# Tuning a Minibinder Against a Winogradskyella GLPGLI Family Protein

The surface covered by this binder is built from helices, with hydrophobic side chains lying among charged and polar ones. It belongs to a GLPGLI family protein from Winogradskyella, and the 69-residue minibinder meets it mainly through its own fourth helix.

Target sequence: MKLIISLFIFIQSFFVFSQGQVEANDIAHQNWYQSQKIKDSLVVELIKINQNDSTFIATFKVSEKLWDSFVEEQFKLKFPEYESWETRREIYGSQFDMLNYQFMKLYCDLRIATLYDLFEE

Starting binder sequence: SLEELIEKVKKKLTPDQLEAFEKAVEDIDDPDGDDKVIAKLDKVLEDPNLSREAKIGILRIQHVIVSRR

A model of the two together, with the target as the first chain:
């Protein structure tokens, strides 16, 4: 009786912790998604403003590609277990999805700040 | 500052847009109201008559809210 009750309490504790981490991962995902949506909207407006400036549009496309490459390298610095997403989960645990979305949001917000500079008066 | 952004946006809005915008931002200082403010501002952004300057200003307000999380 005592051992069965103790195992039940222990299993319920792991379930509660698992639900907490699932919720935390989802919150980080939604926060990144909202930043990404803002970025995408600003990019649409930037392209509209400059639609007749083919040099600006071509340069901006290159800028976006270089930014994505930069963020990929920054990711390798932060999560240095190299080459496999599944390996990173083994090293960083069940919170890896949360950490990844927080990383993605950080760089999305930085990129947004650089876009504001391109909206001149 | 967030307050400066809000006042700048107000100057770019029609009376009907201003009413919707003011309702959207009324909870902006409520830490539990962030998702509601963002959602109401999304509705303001759906207006096809919204000026570009107002649209960019509203997106900046949303970004300030999202960044403080």
């Amino acid at each position: 009786m005592k051992l069965i009750i103790s195992l039940f309490i222990f299993i319920q504790s792991f379930f509660v912790f698992s639900q907490g981490q699932v919720e935390a991962n989802d919150i980080a995902h939604q926060n990144w998604y909202q930043s990404q949506k803002i970025k995408d909207s600003l990019v649409v407006e930037l392209i509209k403003i400059n639609q007749n400036d083919s040099t600006f549009i071509a340069t901006f496309k290159v800028s976006e590609k270089l930014w994505d490459s930069f963020v990929e390298e920054q990711f390798k610095l932060k999560f240095p277990e190299y080459e496999s997403w599944e390996t990173r989960r083994e090293i960083y645990g069940s919170q890896f999805d949360m950490l990844n979305y927080q990383f993605m949001k950080l760089y999305c917000d930085l990129r947004i700040a650089t876009l504001y500079d391109l909206f001149e008066e | 500052s967030l307050e400066e952004l809000i006042e700048k946006v107000k100057k770019k809005l029609t009376p009907d847009q201003l009413e919707a915008f003011e309702k959207a931002v009324e909870d902006i200082d409520d830490p539990d109201g962030d998702d509601k403010v963002i959602a109401k501002l999304d509705k303001v952004l759906e207006d096809p008559n919204l000026s570009r300057e107002a649209k960019i200003g509203i997106l900046r307000i949303q970004h300030v809210i999202v960044s403080r999380r």

All structures and binding effects are computed rather than measured, with a model scoring each interface. Each trial makes one or more swaps in the working design, the best binder so far.

## Trial 1: L59M

With L59M, the design is expected to be a weaker binder. Both side chains rest against target S41 and L42, but binder H63 loses its hydrogen bond to target Y116. Branched leucine may fit this helix 4 site better than flexible methionine, and L59 stays.

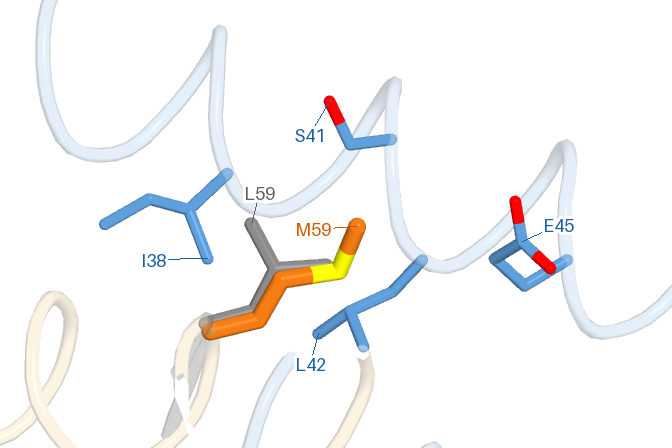
The L59M swap, with the old side chain in gray, the new one in orange and target I38, S41, L42 and E45 in blue. Dashes in these pictures mark polar contacts in a single prediction; the text follows the consensus of the predictions, so the two can differ.

## Trial 2: R52T, A54G, I56V, R60Y

Together, R52T, A54G, I56V and R60Y are far superior by the score. All lie in helix 4. Where I56 touched only target F119, V56 also meets L42, E45 and Y116. Y60 keeps arginine's contact with target Y116 and adds I112, while T52 still touches target I49 and position 54 remains off the interface.

Binder H63 loses its hydrogen bonds to target D109 and Y116, so broader hydrophobic packing plausibly outweighs them, although no single swap can take the credit. All four enter the working design.

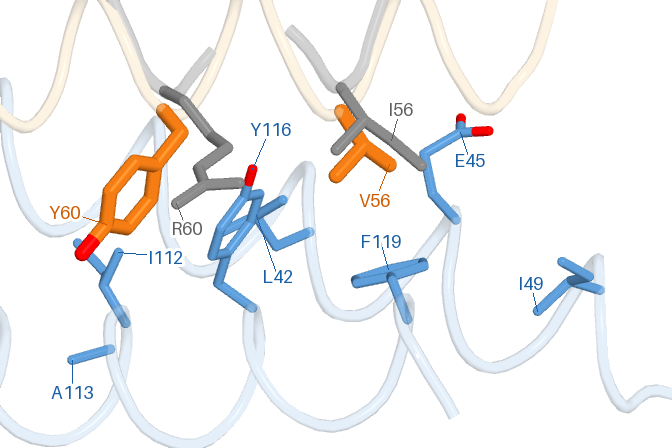
I56V and R60Y beside target L42, E45, I112, Y116 and F119.

## Trial 3: D42W

The D42W variant is expected to be a stronger binder. D42, in helix 3, paired with target K37 in the starting design but has no lasting contact in the working design. Tryptophan lies against target K37 and I38, and binder L59 now reaches that isoleucine too. The broad indole ring probably covers both the branched side chain and lysine's hydrocarbon stem. W42 is carried forward.

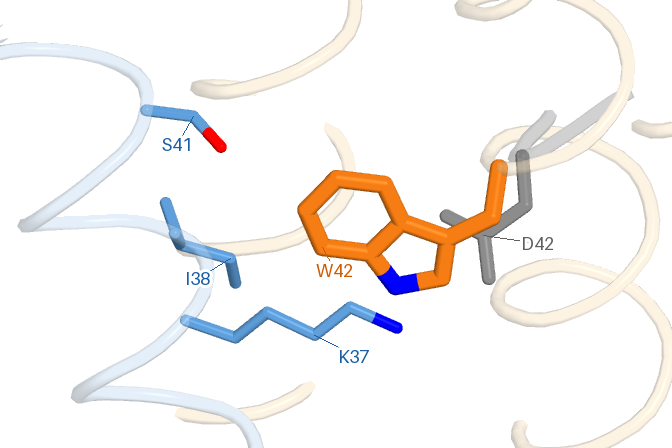
D42W with target K37, I38 and S41.

## Trial 4: E26A, W42D, Y60R, R69Q

Combining E26A, W42D, Y60R and R69Q gives a design far inferior by the score. D42 forms a salt bridge with target K37 but gives up the ring's packing, R60 misses target I112, and Q69 lets go of target N31. Position 26 makes no contact. Binder H63 regains its hydrogen bonds, apparently too little compensation, and the swaps are dropped.

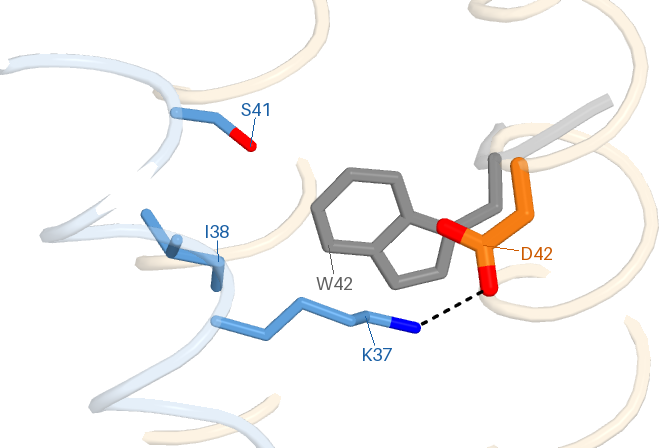
W42D beside target K37, I38 and S41.

## Trial 5: D35T, W42Y, T52M, S67R

A much weaker binder is expected from D35T, W42Y, T52M and S67R. M52 adds target F119, R67 engages target K105 and D109, and position 35 stays clear of the interface. However, Y42 touches only target K37, binder L59 also loses target I38, and binder R69 loses its hydrogen bond. Thinner coverage of that isoleucine may be part of the cost.

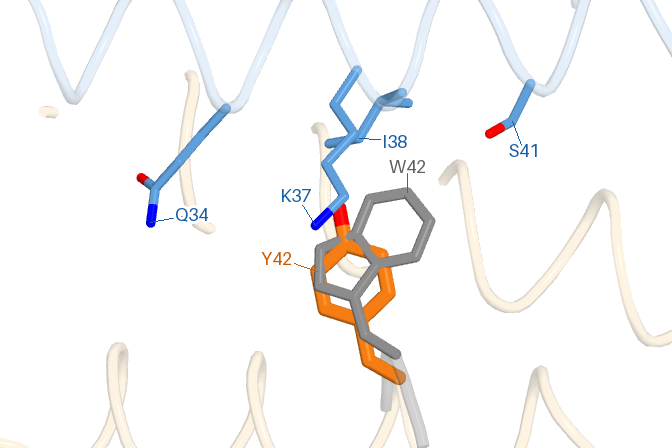
W42Y with target Q34, K37, I38 and S41.

## Trial 6: R69Q

On its own, R69Q is inferior by the score. The binder's C-terminal arginine lies against target N31 and hydrogen-bonds to it, whereas glutamine only grazes it. Glutamine can form hydrogen bonds too, so arginine's longer reach probably matters. The working design keeps R69.

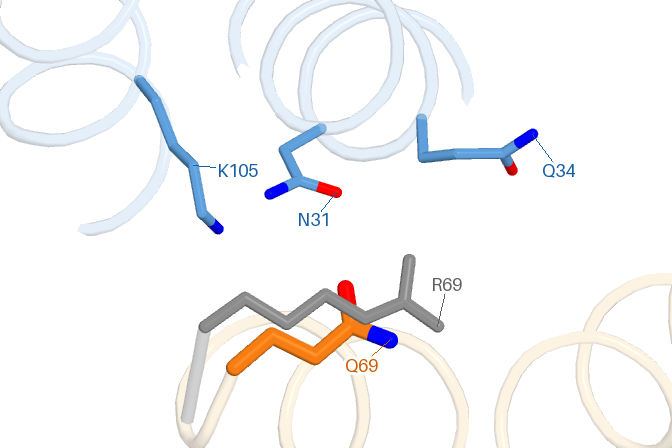
R69Q near target N31, Q34 and K105.

## Trial 7: I38N, W42Y, T52H, Q62F

The design carrying I38N, W42Y, T52H and Q62F is expected to be a much weaker binder. H52 gains a hydrogen bond to target E45 and contact with K48, while F62 meets target I38 as glutamine did. In the binder's helix 3, though, neither N38 nor Y42 holds on to the target, and binder V66 loses its backbone hydrogen bond to target K105. These losses seem to exceed the local gains.

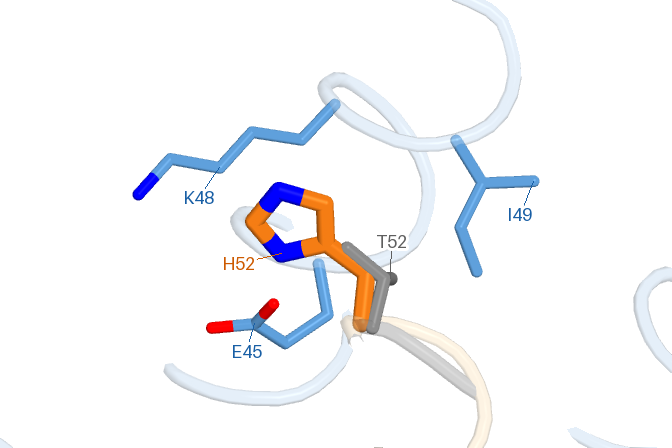
T52H with target E45, K48 and I49, the old binder superimposed on the new pose.

## Trial 8: G33Q, W42D, E53Q, S67N

The set G33Q, W42D, E53Q and S67N proves far inferior by the score. Positions 33 and 53 have no stable partner before or after. N67 hydrogen-bonds to target K105 as binder V66 loses its bond there, D42 exchanges packing for the salt bridge to target K37, and binder Y60 slips off target I112. Polar gains again appear to be a poor substitute for nonpolar contact.

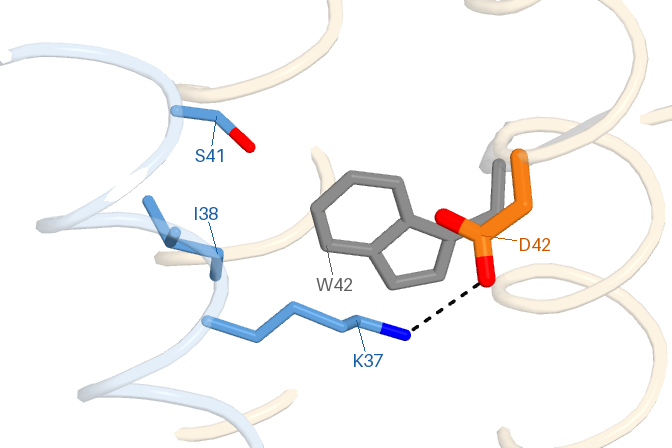
W42D and target residues K37, I38 and S41.

## Trial 9: D35N, W42D, Y60R, R69N

With D35N, W42D, Y60R and R69N, a much weaker binder is expected. N35 merely brushes target Q34, and N69 falls short of target N31. Replacing both aromatic residues removes their packing on target I38 and I112, and binder V56 leaves target Y116. The pattern resembles trial 4, and the cost cannot be divided among the swaps.

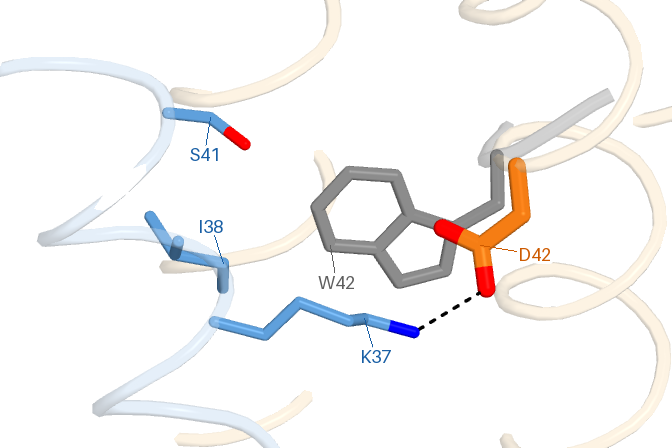
The W42D swap next to target K37, I38 and S41.

## Trial 10: W42F

The single swap W42F is far inferior by the score. Phenylalanine retains target K37 but not I38. Contacts also thin along helix 4, where binder Y60, H63 and V66 lose target I112, I38 and Q34, respectively. An aromatic ring alone seems insufficient, and tryptophan's larger surface may help seat the whole binder. W42 stays.

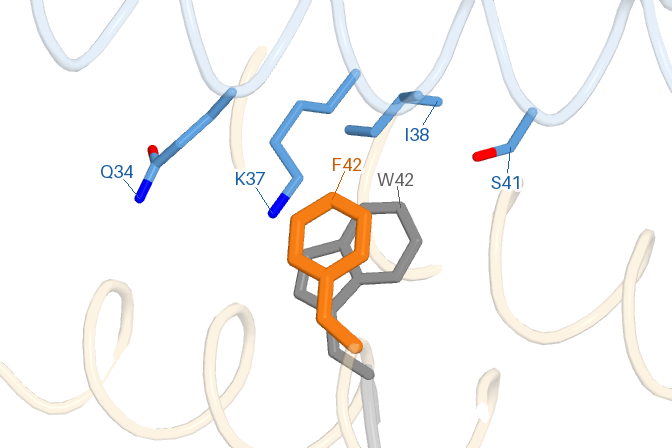
W42F with target Q34, K37, I38 and S41.

## Trial 11: P15D, W42D, Y60R, H63F

Introducing P15D, W42D, Y60R and H63F is expected to make a much weaker binder. F63 keeps histidine's contacts with target I38, D109 and I112 and adds Y116, while position 15 is off the interface. R60 gains a backbone hydrogen bond to target Y116 but loses I112, and the tryptophan packing is gone. Those losses could mask any effect of F63.

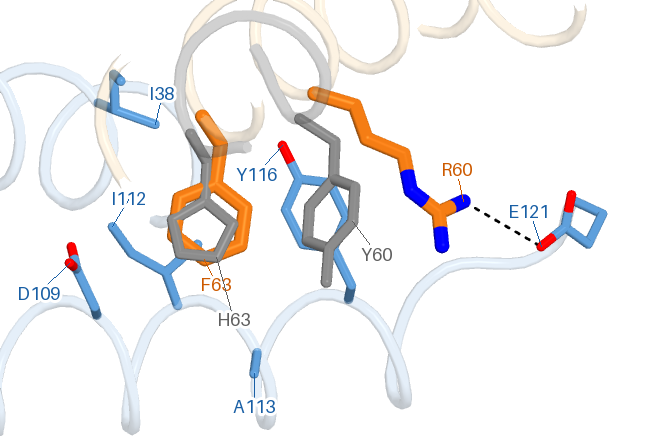
H63F and Y60R among target I38, D109, I112 and Y116.

## Trial 12: V56H, Q62A, H63L, R69L

By the score, the variant with V56H, Q62A, H63L and R69L is far inferior. The model cannot place it reliably, so there are no new contacts to interpret. All four original residues touch the target, and putting polar histidine in valine's place beside target L42, Y116 and F119 is one possible source of trouble.

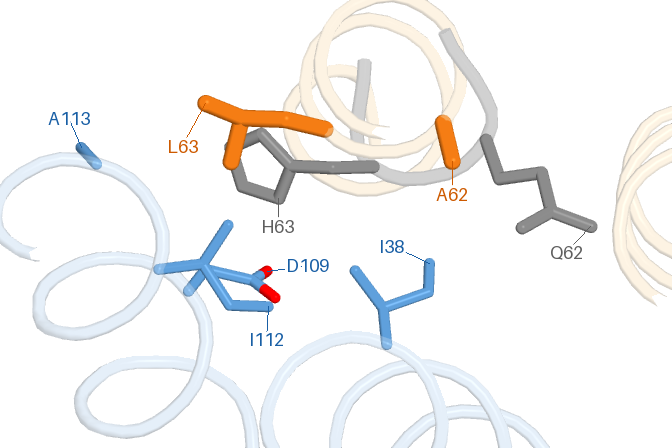
H63L and Q62A with target I38, D109, I112 and A113.

## Trial 13: Y60K

Y60K is expected to yield a weaker binder. Lysine still touches target Y116 but misses I112, and binder V56 loses target Y116. Binder H63 recovers its hydrogen bonds without making up the difference. This isolated swap suggests that a ring suits the hydrophobic patch better than a flexible, charged chain, and Y60 is retained.

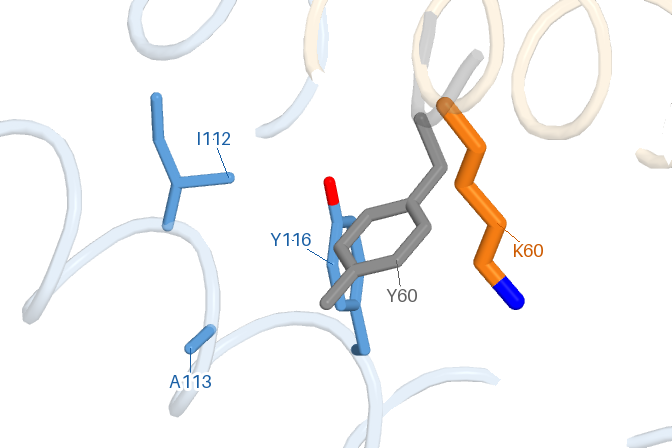
Y60K beside target I112, A113 and Y116.

## Trial 14: D34N, D35N, Y60R, V64A

The swaps D34N, D35N, Y60R and V64A leave the design far inferior by the score. Of these positions, only 60 consistently touches the target, and arginine behaves much like lysine, keeping target Y116 but losing I112. Binder R69 also loses its hydrogen bond to target N31. The other swaps might act through charge or folding, which the contacts do not reveal.

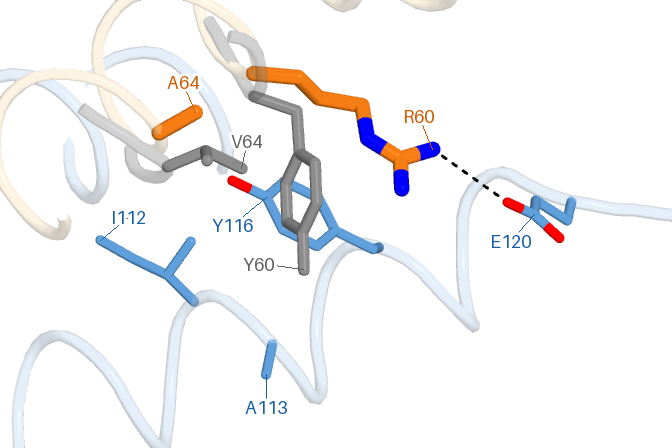
Y60R and V64A with target I112, A113, Y116 and E120.

## Trial 15: W42D, Y60R, S67N, R69S

A design with W42D, Y60R, S67N and R69S is expected to be a much weaker binder. D42 and R60 form salt bridges with target K37 and E121, and N67 hydrogen-bonds to target K105. Against this, both rings are gone and S69 does not hold target N31. Exposed ion pairs compete with water, which may explain why they fail to compensate.

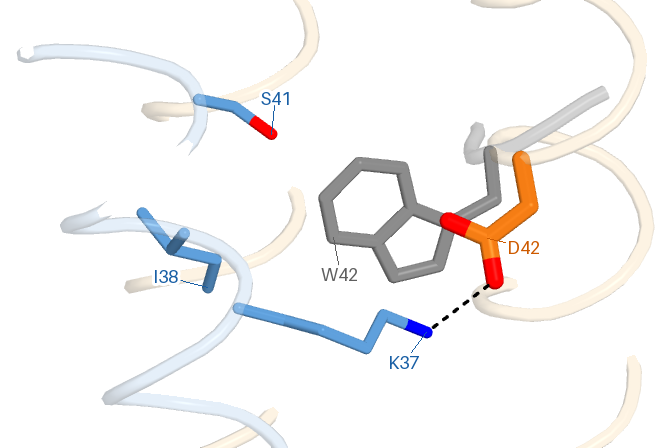
W42D alongside target K37, I38 and S41.

## Trial 16: K55A

K55A is far inferior by the score. Alanine, in helix 4, still touches target E45 but cannot form lysine's salt bridge, and binder T52 loses target I49. Neither relief from the nearby positive charge of target K48 nor a new hydrogen bond from T52 to target E45 offsets this. This particular ion pair therefore appears valuable, and K55 stays.

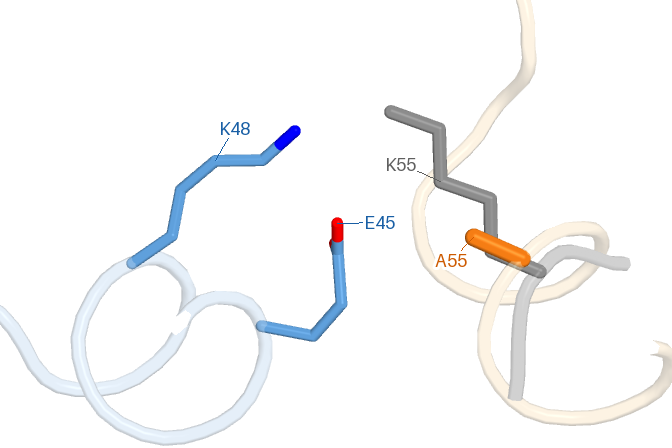
K55A with target E45 and K48.

## What the target wants from a binder

The best design comes from trial 3 and carries D42W, R52T, A54G, I56V and R60Y. It is expected to be a much stronger binder than the starting design, and its interface is modelled with confidence.

Final binder sequence: SLEELIEKVKKKLTPDQLEAFEKAVEDIDDPDGDDKVIAKLWKVLEDPNLSTEGKVGILYIQHVIVSRR

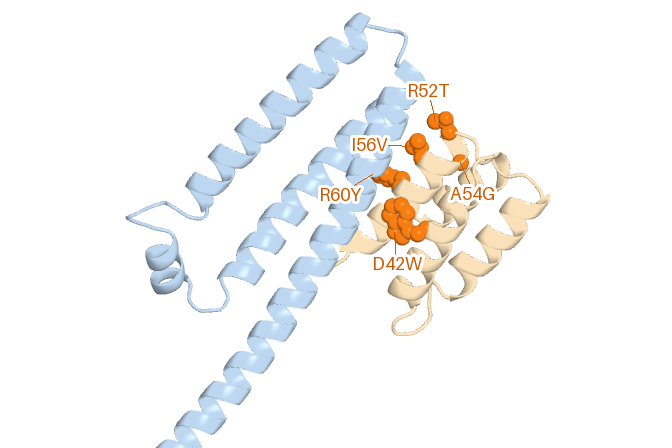
The final complex, with the target in pale blue, the binder in pale orange and side chains that differ from the start as orange spheres.

The predictions favor broad nonpolar packing supported by a few well-placed polar contacts. Single swaps give the clearest evidence: tryptophan at binder position 42 over target K37 and I38, leucine at 59 against target I38, S41 and L42, and tyrosine at 60 on target I112 and Y116. They also favor lysine at 55 to pair with target E45, and arginine at 69 to reach target N31.

Binder T52, V56, Q62, H63 and V66 complete the interface, with the compact V56 lying among target L42, Y116 and F119, although none of these is tested alone.

The predictions argue against smaller rings or aspartate at binder position 42, flexible cations at 60, methionine at 59, and shorter side chains at 55 or 69. Extra hydrogen bonds and salt bridges are not favored when they come at the price of covering target I38 and I112.